The target is inosine-5'-monophosphate dehydrogenase, and the binder is a 64-residue minibinder.

Target sequence: MYKILVSDIMTREPLVISPNANLLECAKKMVKKKTGSLLLVEKKKLIGLISTQDILWALVKKSQKDLSSIQAKDISPKKIAVIKPSATLEEALKKMKKSRFERLPVIDNNELVGLITTKDILSFNPEIYPELQEFAEIREEARKLKLVKKAKEKKMSGFREGICEECGNYGRLERHKGMLICVSCKEA
Starting binder sequence: SSREEERAIAERMLEDELGITTEDMARTRERLGEEMADRLIELARRVREEGPDAIFDFLEGLIQ

This is the structural model for those sequences.
């Protein structure tokens, strides 16, 4: 019986930065690379993790406007949930739920070898979405998909809104005998 | 009382979406200014509507 492993779908070149980098450097790299987090790595070892939320919190909680004066390692969370490359996707999902982290660094022999995220799991197996709904990024992705689907269905159905040419009421209209009329007028 | 309801909603959004307390906002207004406080309120609203990716736009504004 074959099971999909973390190593089968993980990002193998996750974005990293020196733990001695300041928060301004972190923010610039996050924006440039369009990533919500960076792994703090020194000599292939994971030292910490910093996210856009961590930078926001440093700004607000420390009341510190000068991000260049704060080192990333000083605000990185103390506890970082990690996972082995040989773990199954089910084990990864369970750990993400327990830790409430949407991203797990992948560690092998005390070295960083990758990164697995809830989005990686969803992209690989979209049918697992119900198990991922508790994560905010996944709920937002689903909301976006519903809006696209709704727009496509509106286009495909021929649905129109406007003033009924028979009764003058505003509402959903259907084409009937060359007119756009509401359901009530169509059924009469 | 409508202003009080709007203030309570903003304070709840800040804490729920960003983990920012009323005390945090008081310090922000004092040390970083009212403009920053207003931007954080808008950010909380955008995070609720668009998700945590809205924080990217906020950071981009800070580093430019």
């Amino acid at each position: 019986m074959y099971k999909i492993l973390v190593s089968d779908i993980m990002t193998r070149e996750p974005l990293v930065i020196s733990p001695n980098a300041n928060l301004l450097e972190c923010a610039k790299k996050m924006v440039k690379k369009k990533t919500g987090s960076l792994l703090l790595v020194e000599k292939k070892k994971l030292i910490g993790l910093i996210s856009t939320q961590d930078i926001l919190w440093a700004l607000v909680k420390k009341s510190q406007k000068d991000l260049s004066s704060i080192q990333a390692k000083d605000i990185s969370p103390k506890k970082i949930a990690v996972i082995k490359p040989s773990a199954t996707l089910e084990e990864a999902l369970k750990k993400m739920k327990k830790s409430r982290f949407e991203r797990l660094p992948v560690i092998d022999n005390n070295e960083l070898v990758g990164l697995i995220t809830t989005k990686d799991i969803l992209s690989f197996n979209p049918e697992i979405y119900p198990e991922l709904q508790e994560f905010a990024e996944i709920r937002e992705e689903a909301r976006k998909l519903k809006l696209v689907k709704k727009a496509k269905e509106k286009k495909m159905s021929g649905f129109r809104e406007g003033i009924c040419e028979e009764c003058g009421n505003y509402g959903r209209l259907e084409r009937h005998k060359g007119m756009l009329i509401c359901v009530s007028c169509k059924e009469a | 009382s409508s202003r009080e309801e709007e203030r309570a909603i903003a304070e709840r959004m800040l804490e729920d979406e960003l983990g920012i307390t009323t005390e945090d906002m008081a310090r922000t207004r004092e040390r970083l200014g009212e403009e920053m406080a207003d931007r954080l309120i808008e950010l909380a609203r955008r995070v609720r509507e668009e998700g945590p990716d809205a924080i990217f736009d906020f950071l981009e504004g800070l580093i430019q």

The structures here are computed models, and how well each design binds is judged from those models and their predicted interfaces, not from any measurement.

### Trial 1: I20D

The starting design is the first incumbent. Its I20 sits in the loop between helix 1 and helix 2, where the side chain rests against V60 of the target. What happens if I20D puts a short, negatively charged side chain there, with the target's K61 right next to V60?

Predicted affinity falls steeply. The model no longer places D20 against the target with any confidence, so even the nearby lysine doesn't secure it. A likely reason is that a charged group is a poor partner for the greasy side chain of V60. The starting design remains the incumbent, with I20 in place.

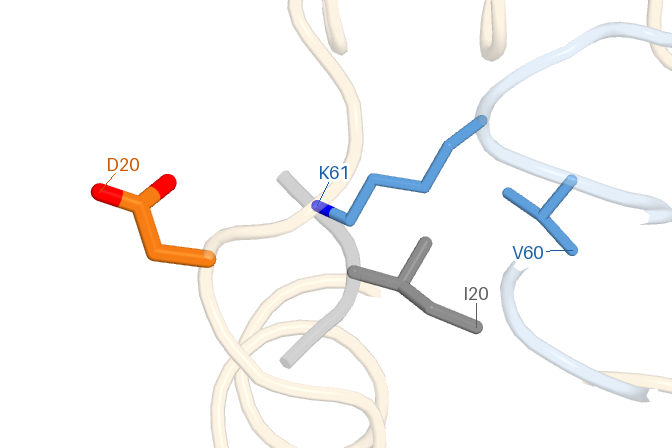
I20D laid onto the starting design's pose, with the old side chain in gray, the new one in orange and target residues V60 and K61 in blue. In every panel, a dashed line is a polar contact in that particular model; some don't hold up in repeat predictions, and the text doesn't count them.

### Trial 2: I63V

Near the end of the binder chain, I63 lies in a loop after helix 4 and touches four target residues: L24, A27, K28 and V31. Does it matter if I63V trims this side chain by one carbon?

Hardly at all: the replacement is predicted to be harmless, neither helping nor hurting. V63 keeps all four contacts, probably because valine is nearly as large as isoleucine and just as nonpolar. Two hydrogen bonds from the binder's backbone, L18 to Q53 and G19 to K61, are missing from the new model, with no visible cost. The incumbent doesn't change.

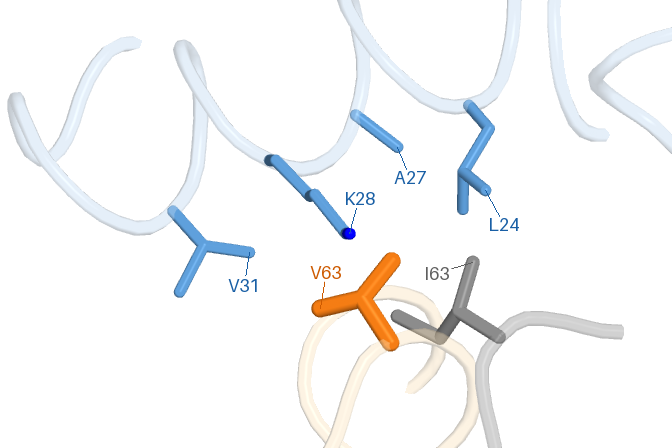
I63V, with target residues L24, A27, K28 and V31.

### Trial 3: I55L

The binder's I55, on helix 4, packs against T52 and L56 of the target. Leucine has the same atoms in a different branching pattern. Is I55L an even trade?

By the calculation, yes: predicted affinity stays about level. L55 still meets T52 but no longer L56, and two hydrogen bonds to K61, one from the G19 backbone and one from the R27 side chain, also disappear. The similar size and greasiness of the two side chains may be why the change is tolerated. The incumbent keeps I55.

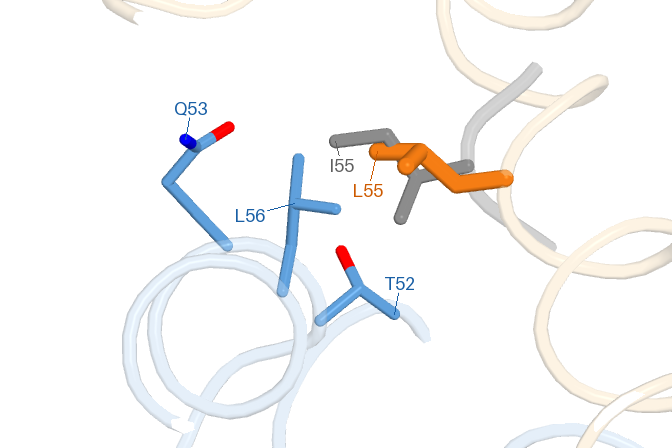
I55L, with target residues T52, Q53 and L56.

### Trial 4: D53Y

D53 is also on helix 4, but it has no lasting contact with the target. Could D53Y, which swaps a small acid for a large aromatic ring, find something to hold?

It doesn't, and the calculation sees no real difference. Y53 makes no lasting contact either, so the ring's size and aromaticity bring nothing to the interface. The R27 hydrogen bond to the backbone of K61 is absent from this model too. D53 stays in the incumbent.

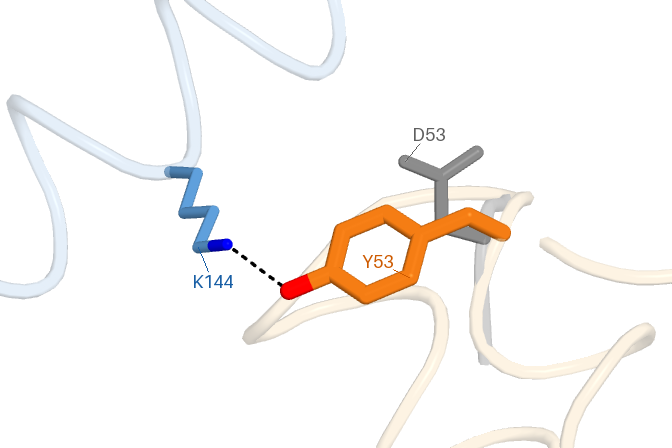
D53Y, with the old binder laid onto the new pose and target residue K144.

### Trial 5: T28V

On helix 2, T28 only grazes the target's V60. Valine is close to threonine in size but has a methyl group where threonine has a hydroxyl. What does T28V do at this edge of the interface?

It is predicted to improve binding. V28 now packs against V60, and a likely reason is that a fully nonpolar side chain suits a nonpolar neighbor better. Other parts of the model shift as well: L32 reaches Q64 and P52 reaches A136, while the backbone hydrogen bonds from L18 to Q53 and from G19 to K61 are gone. The design carrying V28 becomes the incumbent.

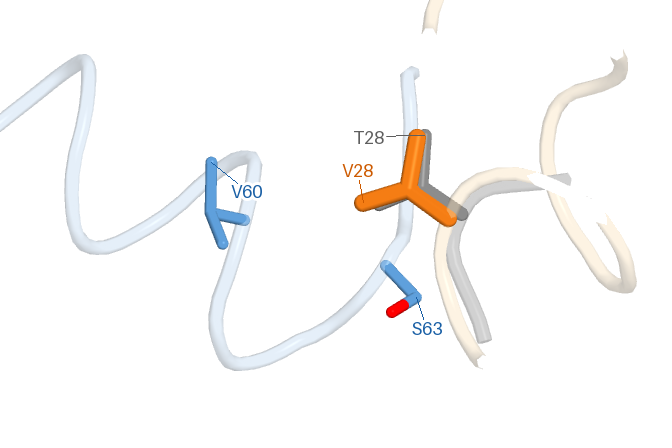
T28V, with target residues V60 and S63.

### Trial 6: L32V

One turn further along helix 2, L32 of the incumbent lies against S63, Q64 and K65 of the target. Can L32V, with its shorter side chain, cover the same ground?

The calculation strongly disfavors it. V32 makes only glancing contact with L59, V60 and K65, and the binder also loses the E50 backbone hydrogen bond to R143 and the contact between P52 and A136. Both side chains are nonpolar, so reduced size is the likelier problem. L32 stays, and so does the incumbent.

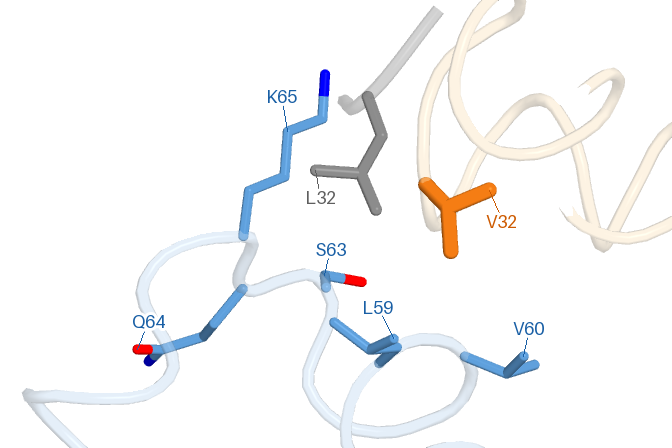
L32V, with target residues L59, V60, S63, Q64 and K65.

### Trial 7: L18K

At the end of helix 1, the L18 side chain packs on the target's L56, while its backbone hydrogen-bonds to W57. The target also has an acid nearby, D54. Would L18K, which offers a positive charge, be a better match?

Predicted affinity falls, though not as far as with L32V. K18 does form a salt bridge with D54 and packs against W57, but the contact with L56 is lost. So are the backbone hydrogen bonds from E49 and E50 to R143, and P52's contact with A136. Perhaps the new charge pair doesn't repay the loss of greasy contact. The incumbent holds.

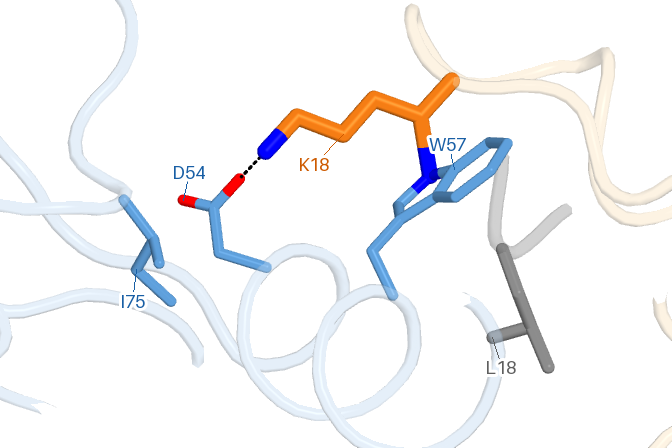
L18K, with the old binder laid onto the new pose and target residues D54, W57 and I75.

### Trial 8: V28I

Position 28 comes up again. The incumbent's V28 packs on V60 of the target, and V28I adds one more carbon. Does extra bulk bring extra benefit here?

The prediction barely moves. I28 keeps V60 and adds a contact with S63, while the backbone hydrogen bonds from L18 to W57 and from E49 to R143 drop out. Isoleucine is as nonpolar as valine, which may be why it serves equally well. V28 is retained.

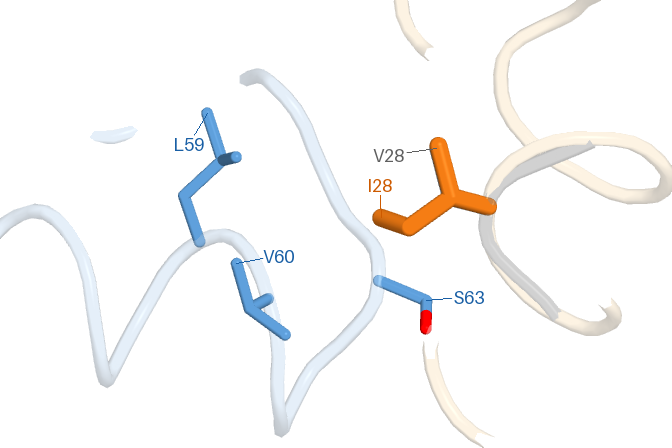
V28I, with the old binder laid onto the new pose and target residues L59, V60 and S63.

### Trial 9: F58A

F58 sits on helix 4 with its ring against two target leucines, L56 and L59. How much rests on that ring, if F58A cuts the side chain back to a single methyl group?

A great deal, according to the model: predicted affinity drops sharply. A58 has no lasting contact with the target. L18 also loses L56, P52 loses A136, and the E50 backbone hydrogen bond to R143 goes. The simplest inference is that alanine is too small to fill the place of the ring. F58 stays in the incumbent.

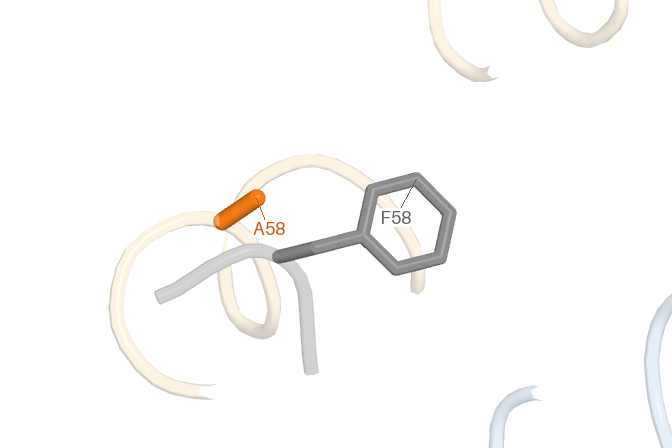
F58A, with the old binder laid onto the new pose and no target residue close enough to be drawn.

### Trial 10: P52E

P52, at the start of helix 4, packs against A136, E137 and E140 of the target. P52E brings a negative charge into a neighborhood that already holds two acids. Is that a clash or an opening?

The calculation favors it. E52 forms a salt bridge with the target's K119, though it also sits close to the like charge of E137. Elsewhere M36 gains L59 of the target, the binder's L59 gains V31, and the G51 backbone hydrogen-bonds to E140, while L18 loses its contacts with L56 and W57 and E49 loses its hydrogen bond to R143. Attraction to K119 may contribute, but with so much shifting at once its share is unclear. The design with V28 and E52 is the new incumbent.

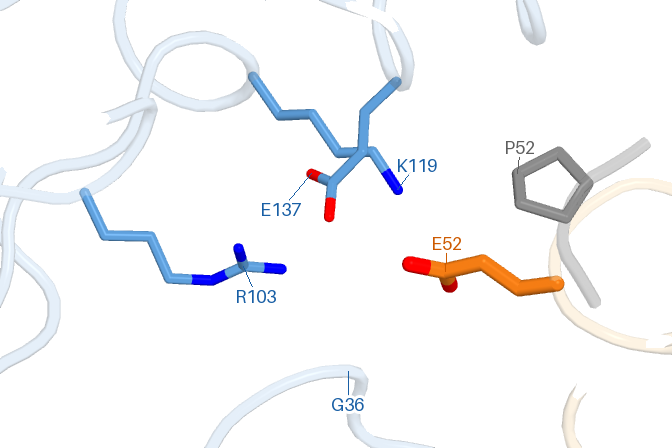
P52E, with the old binder laid onto the new pose and target residues G36, R103, K119 and E137.

### Trial 11: D16E

D16 is on helix 1 and has no lasting contact with the target. D16E keeps the negative charge and lengthens the side chain by one carbon. Is that enough to reach anything?

It isn't, and the replacement is predicted to make no real difference. E16 remains free of the target, and no other contact changes. With charge preserved and nothing touched, a neutral result is unsurprising. The incumbent keeps D16.

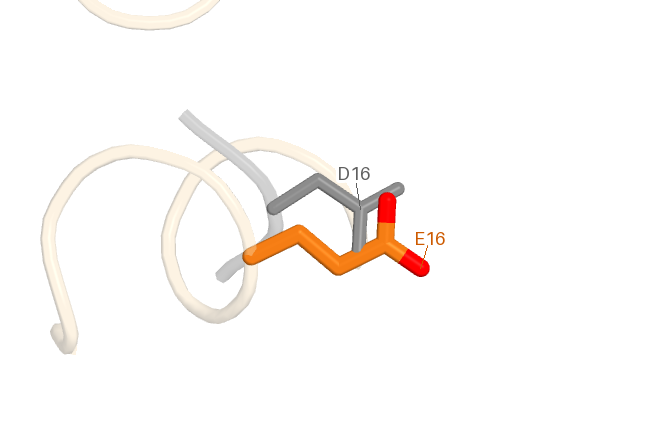
D16E, with no target residue close enough to be drawn.

### Trial 12: F56Y

On helix 4, F56 packs against M30, V31, K34 and T35 of the target. F56Y keeps the aromatic ring and adds a hydroxyl. Is a chance to hydrogen-bond worth having here?

Not by this prediction, which has the replacement impairing binding. Y56 does gain a hydrogen bond to the backbone of G36, and it touches K34, T35, G36 and T52, but M30 and V31 are lost. L18 regains L56 and D53 pairs with K144, while the binder's L59 loses V31. The added polarity may fit poorly beside the nonpolar M30 and V31. F56 stays.

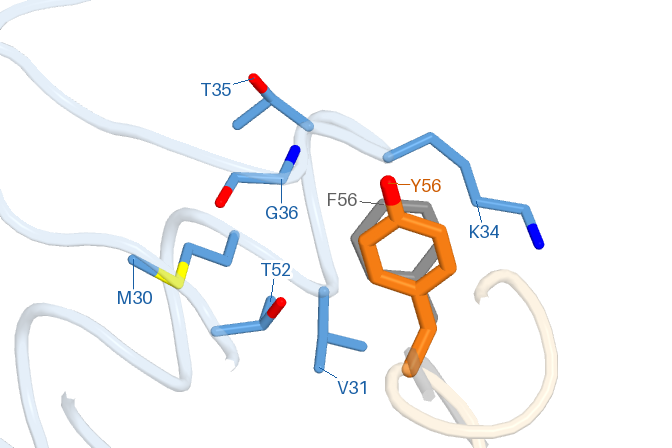
F56Y, with target residues M30, V31, K34, T35, G36 and T52.

### Trial 13: F58W

F58 still packs on L56 and L59 of the target. If a ring is useful there, does F58W, with a larger one, do more?

Predicted affinity falls instead. W58 touches the same two leucines, so the loss doesn't show in its own contacts. Around it, L32 and M36 both lose the target's L59, and the binder's L59 loses V31, even as L18 gains L56 and D53 gains K144. Tryptophan's extra bulk may be disturbing these neighbors. The incumbent continues with F58.

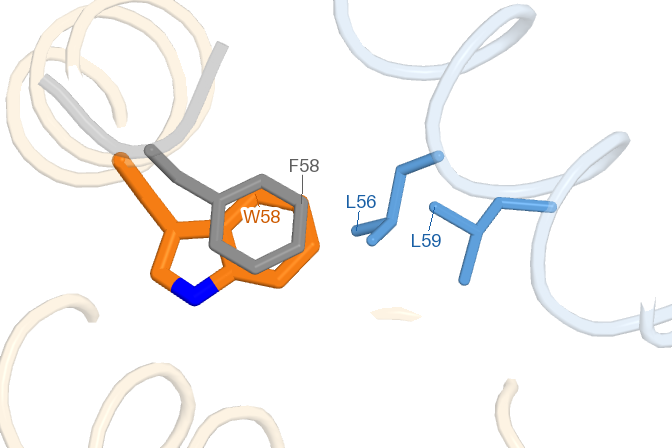
F58W, with target residues L56 and L59.

### Trial 14: L59F

Next to F58 on helix 4 is the binder's own L59, which touches only V31 of the target. What does L59F, a larger and aromatic side chain, do in this spot?

It is predicted to be helpful. F59 reaches A27, V31, T52, I55 and L56, and the binder's I55 regains L56. There are losses too: the G51 backbone hydrogen bond to E140, and the contacts of I63 with L24 and V31. The larger side chain probably helps by covering more of the nonpolar surface. The incumbent now carries V28, E52 and F59.

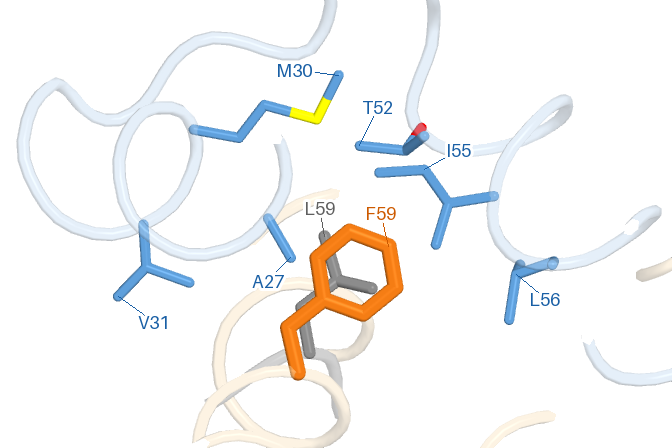
L59F, with target residues A27, M30, V31, T52, I55 and L56.

### Trial 15: E17M

E17, on helix 1, has no lasting contact with the target. E17M replaces its charge with a long nonpolar side chain. Does that turn an idle position into a useful one?

The calculation disfavors it. M17 merely brushes Q53. L18 gains both Q53 and L56, and E52 moves away from E137, yet L32 and M36 lose the target's L59. These mixed changes don't clearly explain the result, and the cause is best left open. E17 stays in the incumbent.

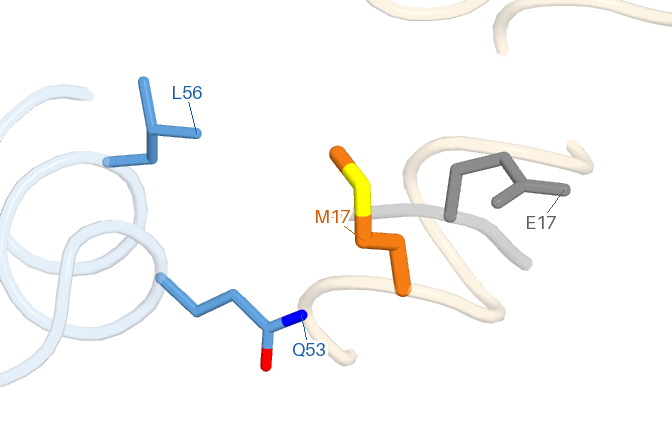
E17M, with the old binder laid onto the new pose and target residues Q53 and L56.

### Trial 16: F58I

Position 58 returns, with F58 still against L56 and L59 of the target. F58I is nonpolar and much larger than alanine, but it has no ring. Is greasiness alone enough?

Predicted affinity falls steeply once more. I58 keeps no lasting contact with the target, and F59 loses L56, although F56 picks up T52. Isoleucine seems unable to stand in for the broad, flat phenylalanine. The incumbent is unchanged.

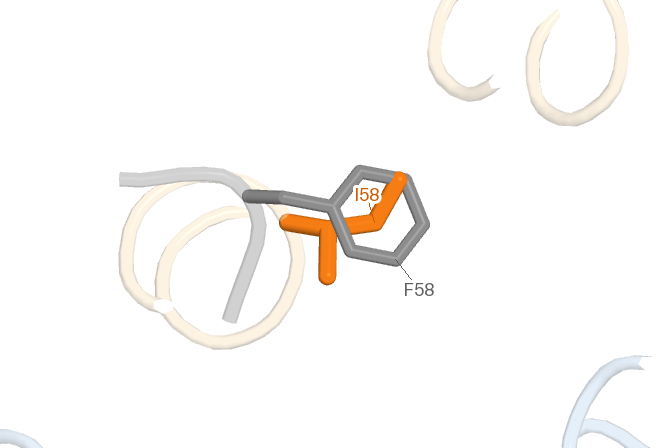
F58I, with the old binder laid onto the new pose and no target residue close enough to be drawn.

### The best design and what the target wants

The best design is the incumbent from trial 14, which joins T28V + P52E + L59F and is predicted to bind far better than the starting design.

Final binder sequence: SSREEERAIAERMLEDELGITTEDMARVRERLGEEMADRLIELARRVREEGEDAIFDFFEGLIQ

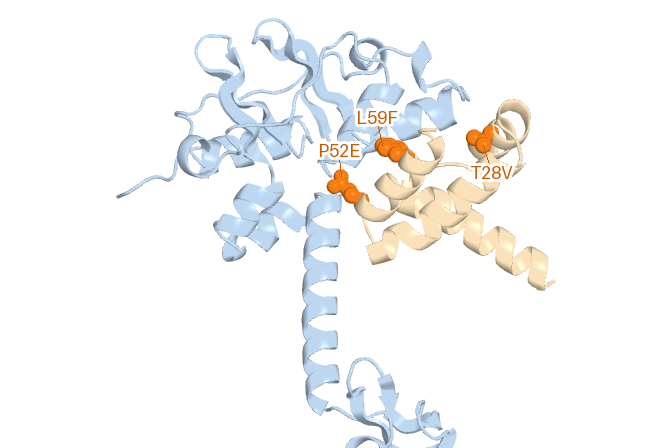
The whole final complex, with the target in pale blue, the binder in pale orange and the side chains that differ from the start as orange spheres.

The predictions favor a binder that lays nonpolar side chains along the target's greasy strip, from A27, M30 and V31 through I55 and L56 to L59 and V60. Helix 4 carries much of this. Position 58 calls for phenylalanine: alanine and isoleucine lose the contact, and tryptophan keeps it but still scores worse. Position 56 prefers phenylalanine to tyrosine, and position 59 prefers phenylalanine to leucine.

Around V60, position 28 does well with valine or isoleucine, and position 32 needs the length of leucine rather than valine. Position 20 should avoid aspartate, and position 18 is better as leucine than as lysine, even with an acid in reach. Conservative nonpolar swaps at 55 and 63 appear safe.

Charge belongs at the rim, where the target offers lysines. D24 pairs with K61 in the final model, though no trial tests it. Glutamate at 52 is favored over proline, but the reason is uncertain: its pairing with K119 is absent from the final model, where it still sits near E137.

Positions without contact aren't all free to change. The replacements tried at 16 and 53 are neutral, while methionine at 17 is predicted to hurt. What the predictions advise against is a charge facing V60, a shortened side chain at 32 or 58, and the assumption that a new hydrogen bond or salt bridge will pay for lost nonpolar contact.